Reviewing a minibinder against a LysR-type helix-turn-helix domain

The surface covered by the binder was a mostly helical face of an HTH LysR-type domain-containing protein from Bacteroidota, together with adjoining strands and loops. The binder was a minibinder of 72 residues. All structures and binding outcomes here came from computed models of the complex, and none was measured.

Target sequence: MPNKLKEVLKPNLKPEAWLTIRIGTSEGRFLGPGRVELLERIAETGSINKAAQSMKMSYKKAWEMIHDMNEQCKEPLVISKSGGEDGGGTQVTEQGLLLIKEYKKLVEEIQSFAESKLR

Starting binder: SRRLTNPELADRILQALDAFFFRHPRFVPHFEGLIAEVERVAASGGPDDEEVYAKLEALQRRIKARMRRLLQ

The two are predicted to dock like this:
Amino acid sequence: MPNKLKEVLKPNLKPEAWLTIRIGTSEGRFLGPGRVELLERIAETGSINKAAQSMKMSYKKAWEMIHDMNEQCKEPLVISKSGGEDGGGTQVTEQGLLLIKEYKKLVEEIQSFAESKLR
Amino acid sequence: SRRLTNPELADRILQALDAFFFRHPRFVPHFEGLIAEVERVAASGGPDDEEVYAKLEALQRRIKARMRRLLQ
Repeated sequence: MPNKLKEVLKPNLKPEAWLTIRIGTSEGRFLGPGRVELLERIAETGSINKAAQSMKMSYKKAWEMIHDMNEQCKEPLVISKSGGEDGGGTQVTEQGLLLIKEYKKLVEEIQSFAESKLR
Repeated sequence: SRRLTNPELADRILQALDAFFFRHPRFVPHFEGLIAEVERVAASGGPDDEEVYAKLEALQRRIKARMRRLLQ
């Protein structure tokens, strides 16, 4: 099927793989592009609200996504940081940072595989 | 000006809720209306709008009072 694409497309058009990778469990959604982006922006800003605003997402929605992910984990991905170096806020844990890295690696591997099938 | 901007005050209010909700997640539904009001009020004017600032301060007091009542 992928080899058929070059036959039907105009000669100057190059197909690309546009992928969305979501990871779920028996309890529902766990990770996806939006949830990983939220974690990254929390890691960068120290604030659920600032992360939500940067994604044009309501605070309530962002909190629900964080809570849902934390509830599925043995150890939390996001915790409250009391009176730290920056005075307080929200922190992505080492487990959360590792999970972001592993998710991105998985997506890169899948993307590369898909692209190889379109050449 | 040395005061927080309206977005900064709104962020501070919601950061206090973050800490409270991490410790007491069962209370999140008790604040849905107040959270929505903080977001709406913060968006209703510019960063230095004094009327918006006063409304945010009033919401902050209401939120803090509700936290205290729920912990009694």

The binder's first helix presented D11, L14, D18, F21 and F22 to the target, and its second presented P25, V28, E32, I35 and E39. Each round tested a substitution in the binder against the working design, the best one so far, which was initially the starting sequence.

The first round tried F22W, which was strongly disfavored by the calculation. Binder F22 had packed against target I48 and the strand residues V78, I79 and S80. With tryptophan, no reliable complex emerged, so the larger ring may have been too much for that site.

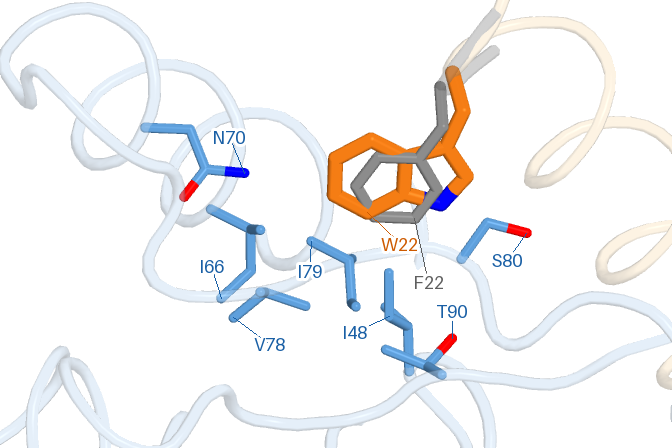
The F22W substitution near target I48, V78, I79 and S80, with the old side chain in gray, the new one in orange and target residues in blue. Dashes in these pictures mark polar contacts in a single prediction; the discussion ignores those that don't recur across predictions.

D11L was predicted to weaken binding. The aspartate had hydrogen-bonded to target S47 and N49 and rested against K50, whereas leucine, which has no polar group to offer, only grazed S47 and K50. Farther away, binder E32 lost its salt bridge to target K60, and binder L14 and E39 lost contacts with target Y59.

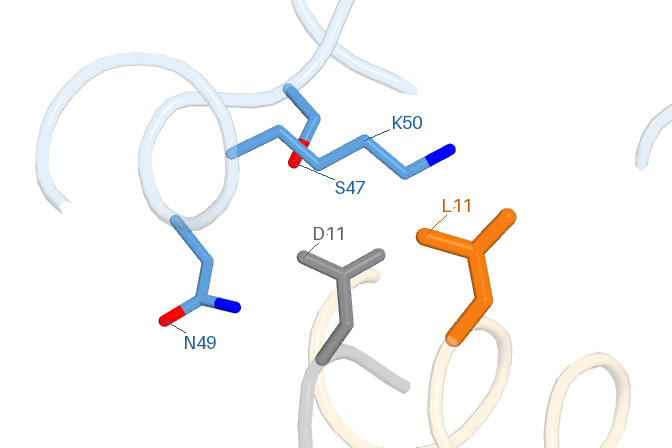
D11L beside target S47, N49 and K50.

Next came L17E, in the first helix, which was expected to hurt. Both side chains made only glancing contact with target Y59, so the interface offered no explanation. A charge may have been unwelcome where leucine supported the binder's own packing.

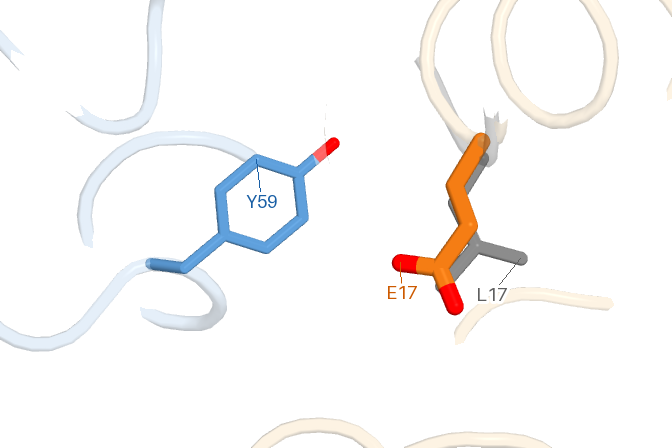
L17E with target Y59.

F21I was predicted to diminish binding. Isoleucine still packed on target W63, but a branched aliphatic group probably matched the flat indole less well than a ring did. Binder D11 also shifted, gaining a salt bridge to target K50 and losing its hydrogen bond to S47.

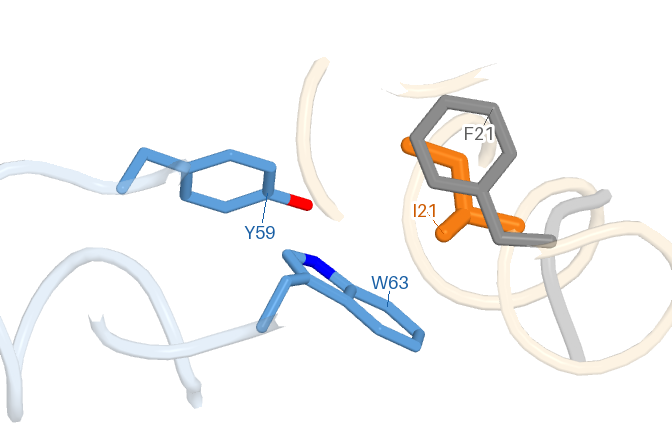
F21I near target Y59 and W63.

The calculation disfavored D18N. Binder D18 had packed on target I48 and Y59 and hydrogen-bonded to Y59 and T90. Asparagine kept the bond to T90 but lost the packing, and it bonded to Y59 only through its backbone. The missing side-chain bond to the tyrosine was a plausible cause.

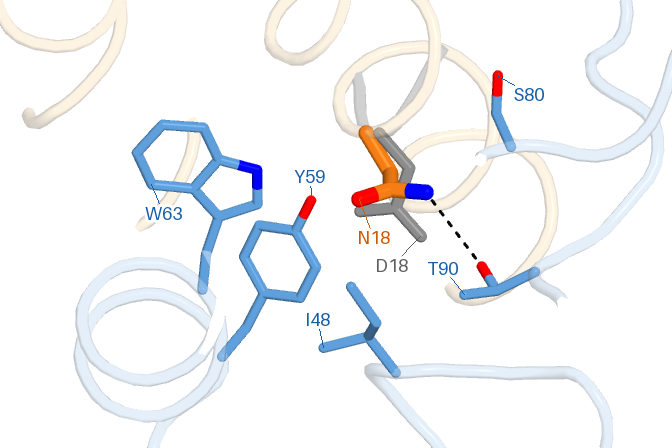
D18N among target I48, Y59 and T90.

D11E was predicted to strengthen binding and became part of the working design. Glutamate made the same hydrogen bonds to target S47 and N49 and the same packing against K50. The contacts alone did not explain the gain, though an extra methylene may have let the carboxylate reach its partners more comfortably.

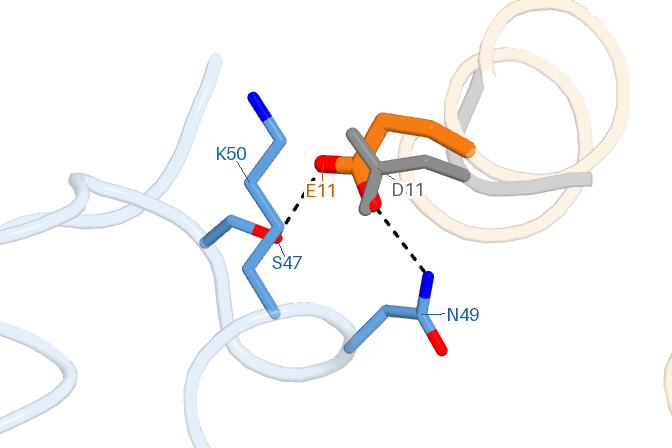
D11E beside target S47, N49 and K50.

At the start of the second helix, P25L was expected to hurt considerably. Leucine packed on target H67 as proline had, and binder D18 even gained contacts with target W63. Since no contact was lost, the cost may have lain in the backbone, where proline could have fixed the turn between the helices.

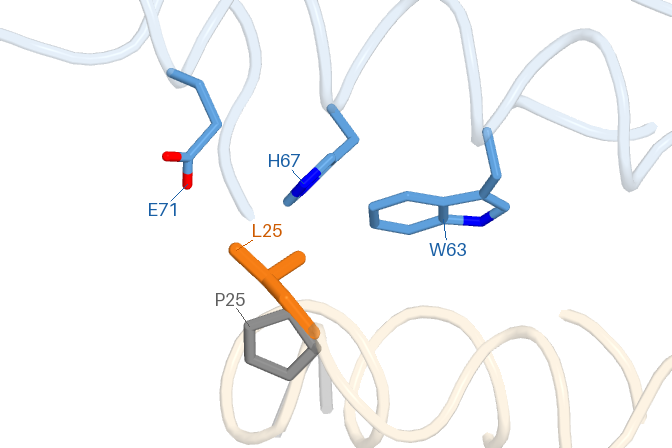
P25L near target W63 and H67.

F21L was predicted to weaken binding sharply. Leucine stayed against target W63, again without an aromatic face. The second helix picked up some packing, but binder E32 also came close to the like charge of target E64, a possible added penalty.

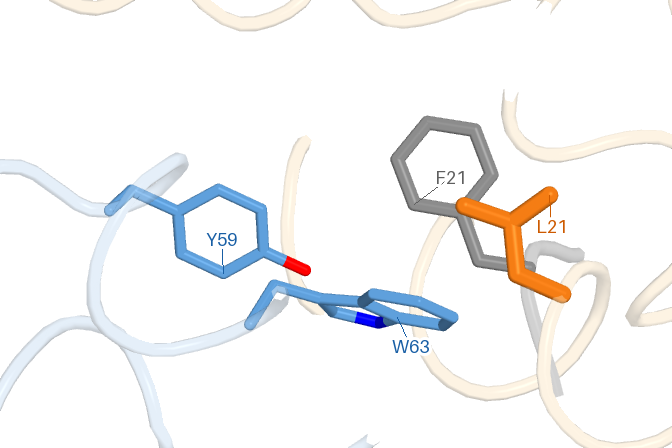
F21L near target Y59 and W63.

L14I was disfavored by the calculation. Isoleucine preserved the packing on target N49 and Y59, yet binder E11, a helical turn away, lost its hold on target S47, N49 and K50. Moving the branch closer to the backbone may have displaced that end of the helix.

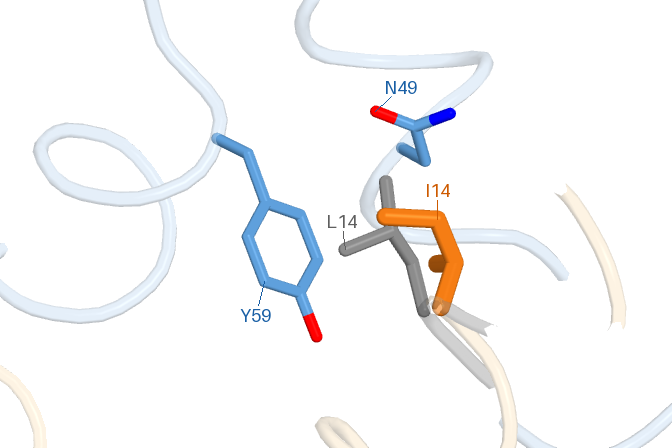
L14I with target N49 and Y59.

F22L was predicted to diminish binding. Leucine retained target I79 and S80 and touched W63, but it no longer reached I48 or V78. It appeared too small to span the hydrophobic site between the target's helices and strand.

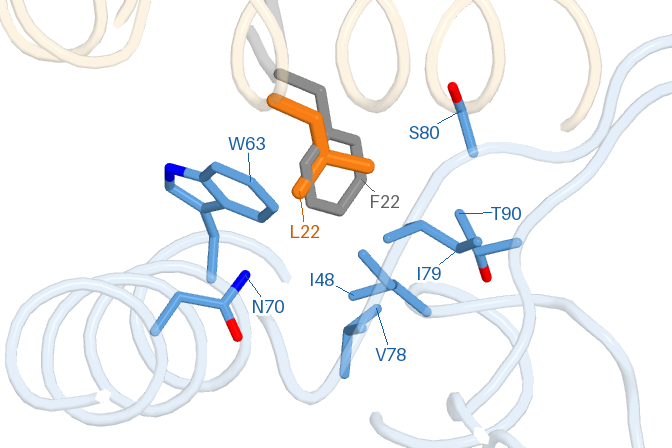
F22L among target I48, W63, V78, I79 and S80.

E39M, in the second helix, left predicted binding about the same and was not kept. The glutamate's hydrogen bond to the backbone of target Y59 disappeared, and methionine merely brushed N49 and Q53. Either that bond contributed little, or a new one between binder D18 and target W63 offset its loss.

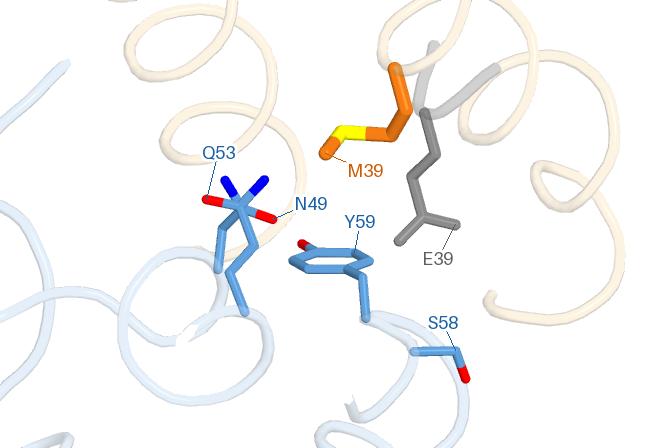
E39M near target N49, Q53 and Y59.

The calculation strongly disfavored F22D. As with tryptophan, the binder could not be placed with confidence. A short, charged side chain would have been poorly suited to replace a ring lying against target I48, V78 and I79.

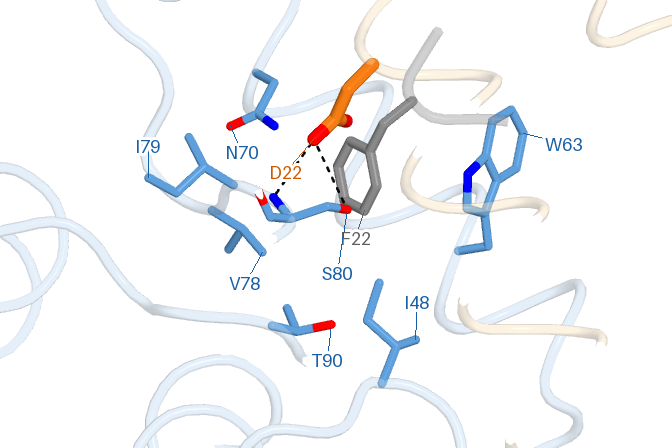
F22D near target I48, V78, I79 and S80.

L17A was expected to hurt badly. Alanine, like leucine, scarcely met target Y59, and the only other change was added packing of binder F21 on that tyrosine. A loss this large from a marginal contact again suggested a role within the binder's fold.

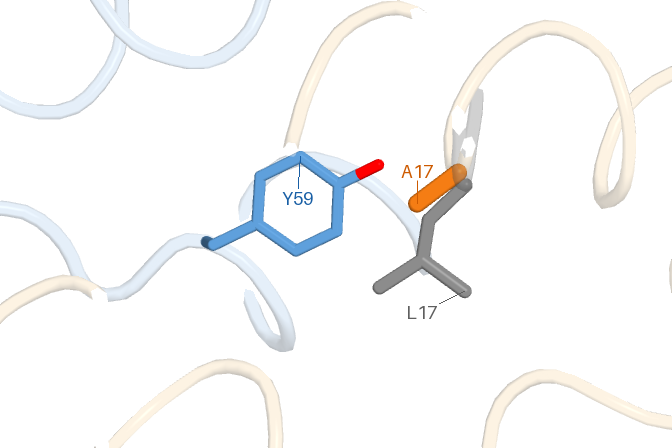
L17A with target Y59.

E32D was predicted to boost binding, and it joined D11E in the working design. The shorter acid kept both the salt bridge and the packing with target K60, while binder F21 gained packing on target Y59. A slightly different seating of the helices could have accounted for the benefit.

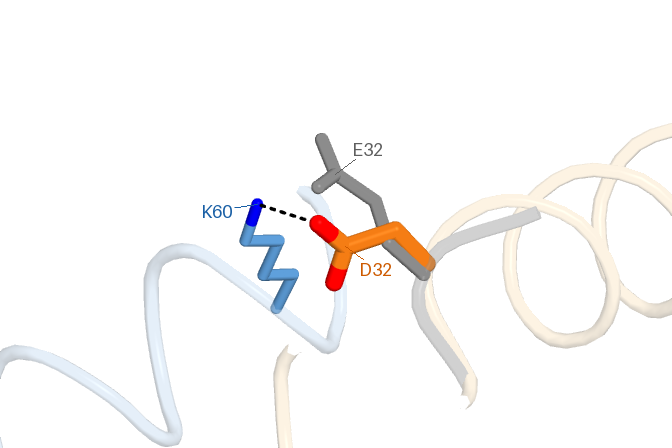
E32D beside target K60.

F22L, repeated on this new working design, was predicted to weaken binding greatly. Leucine once more held target W63, I79 and S80 while giving up I48 and V78. This time binder F21 also lost its packing on target Y59, which may explain the larger penalty.

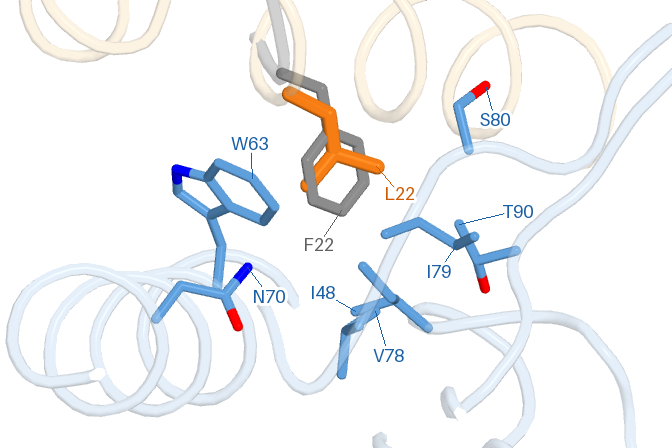
F22L among target I48, W63, V78, I79 and S80.

L17I was heavily disfavored by the calculation. Its own contact with target Y59 remained faint, but binder F21 came off that residue. With glutamate, alanine and isoleucine all faring worse, the position seemed to need leucine's particular shape as well as its hydrophobicity.

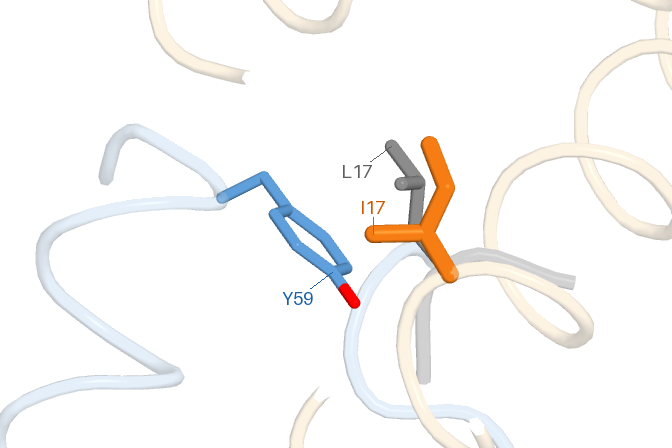
L17I with target Y59.

Another round with F21L was predicted to diminish binding substantially. Phenylalanine now lay against both target Y59 and W63, and leucine reached only W63. Binder D18 also lost its packing on target I48 and its backbone hydrogen bond to Y59, suggesting that the ring helped seat its neighbors.

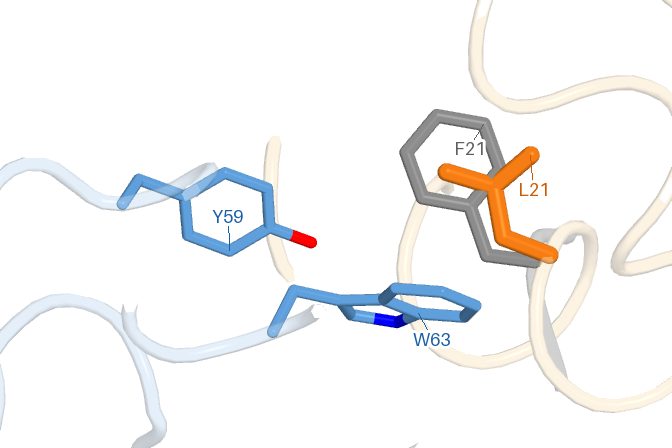
F21L near target Y59 and W63.

E11M was expected to hurt severely. Glutamate had hydrogen-bonded to target S47 and N49 and packed on K50, but the methionine variant gave no trustworthy binding arrangement. Together with the leucine result, this implied that length was no replacement for a carboxylate at this polar patch.

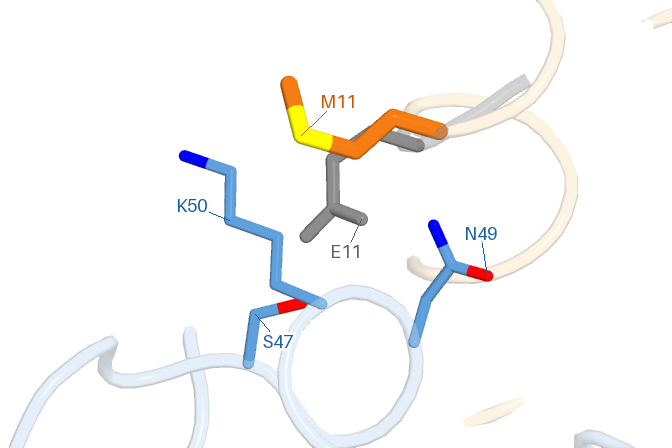
E11M beside target S47, N49 and K50.

D18S was favored by the calculation and was carried forward. Serine gave up packing on target I48 and Y59 but, unlike asparagine, kept both side-chain and backbone hydrogen bonds to Y59. Binder Q15 gained a hydrogen bond to the backbone of target G46, and binder F22 gained packing on target I66. The small hydroxyl side chain may have preserved the useful bond while letting the helix settle closer.

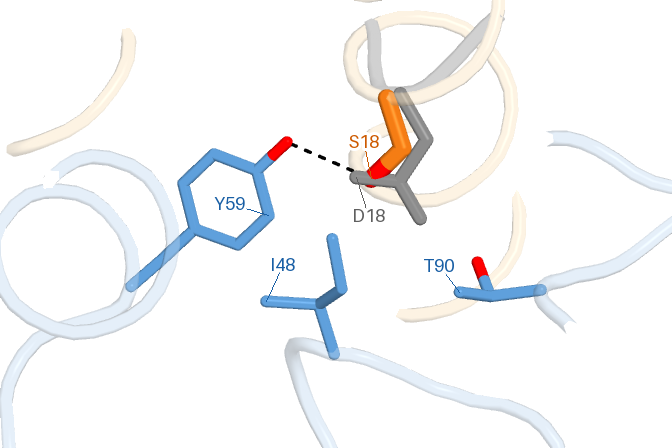
D18S among target I48, Y59 and T90.

The best design overall was therefore D11E/D18S/E32D. It was strongly favored over the start by the calculation, and its interface was modelled with confidence.

Final binder: SRRLTNPELAERILQALSAFFFRHPRFVPHFDGLIAEVERVAASGGPDDEEVYAKLEALQRRIKARMRRLLQ

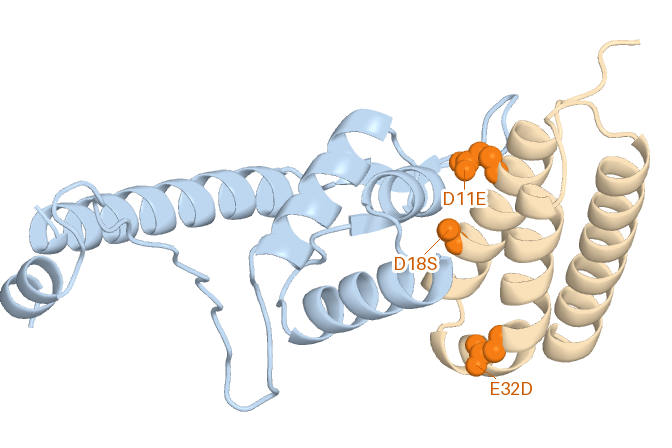
The whole final complex, with the target in pale blue, the binder in pale orange and the side chains that differ from the start as orange spheres.

Taken together, the predictions favored an aromatic center flanked by acids. Phenylalanine suited binder position 21, against target Y59 and W63, and position 22, against target I48, I66, V78, I79, S80 and T90. On one flank, target S47, N49 and K50 preferred a carboxylate at binder position 11, with glutamate ahead of aspartate. On the other, target K60 paired best with aspartate at position 32. Between them, position 18 did best with a small side chain able to hydrogen-bond to target Y59.

The calculations also favored retaining binder L14, L17 and P25, probably for positioning and fold, while position 39 tolerated methionine. Binder Q15, V28 and I35 made contacts but went untested. The changes to avoid were aliphatic replacements for either phenylalanine, a larger ring or an acid at 22, hydrophobic residues at 11, asparagine at 18, and even the seemingly mild exchange of leucine for isoleucine at 14 or 17.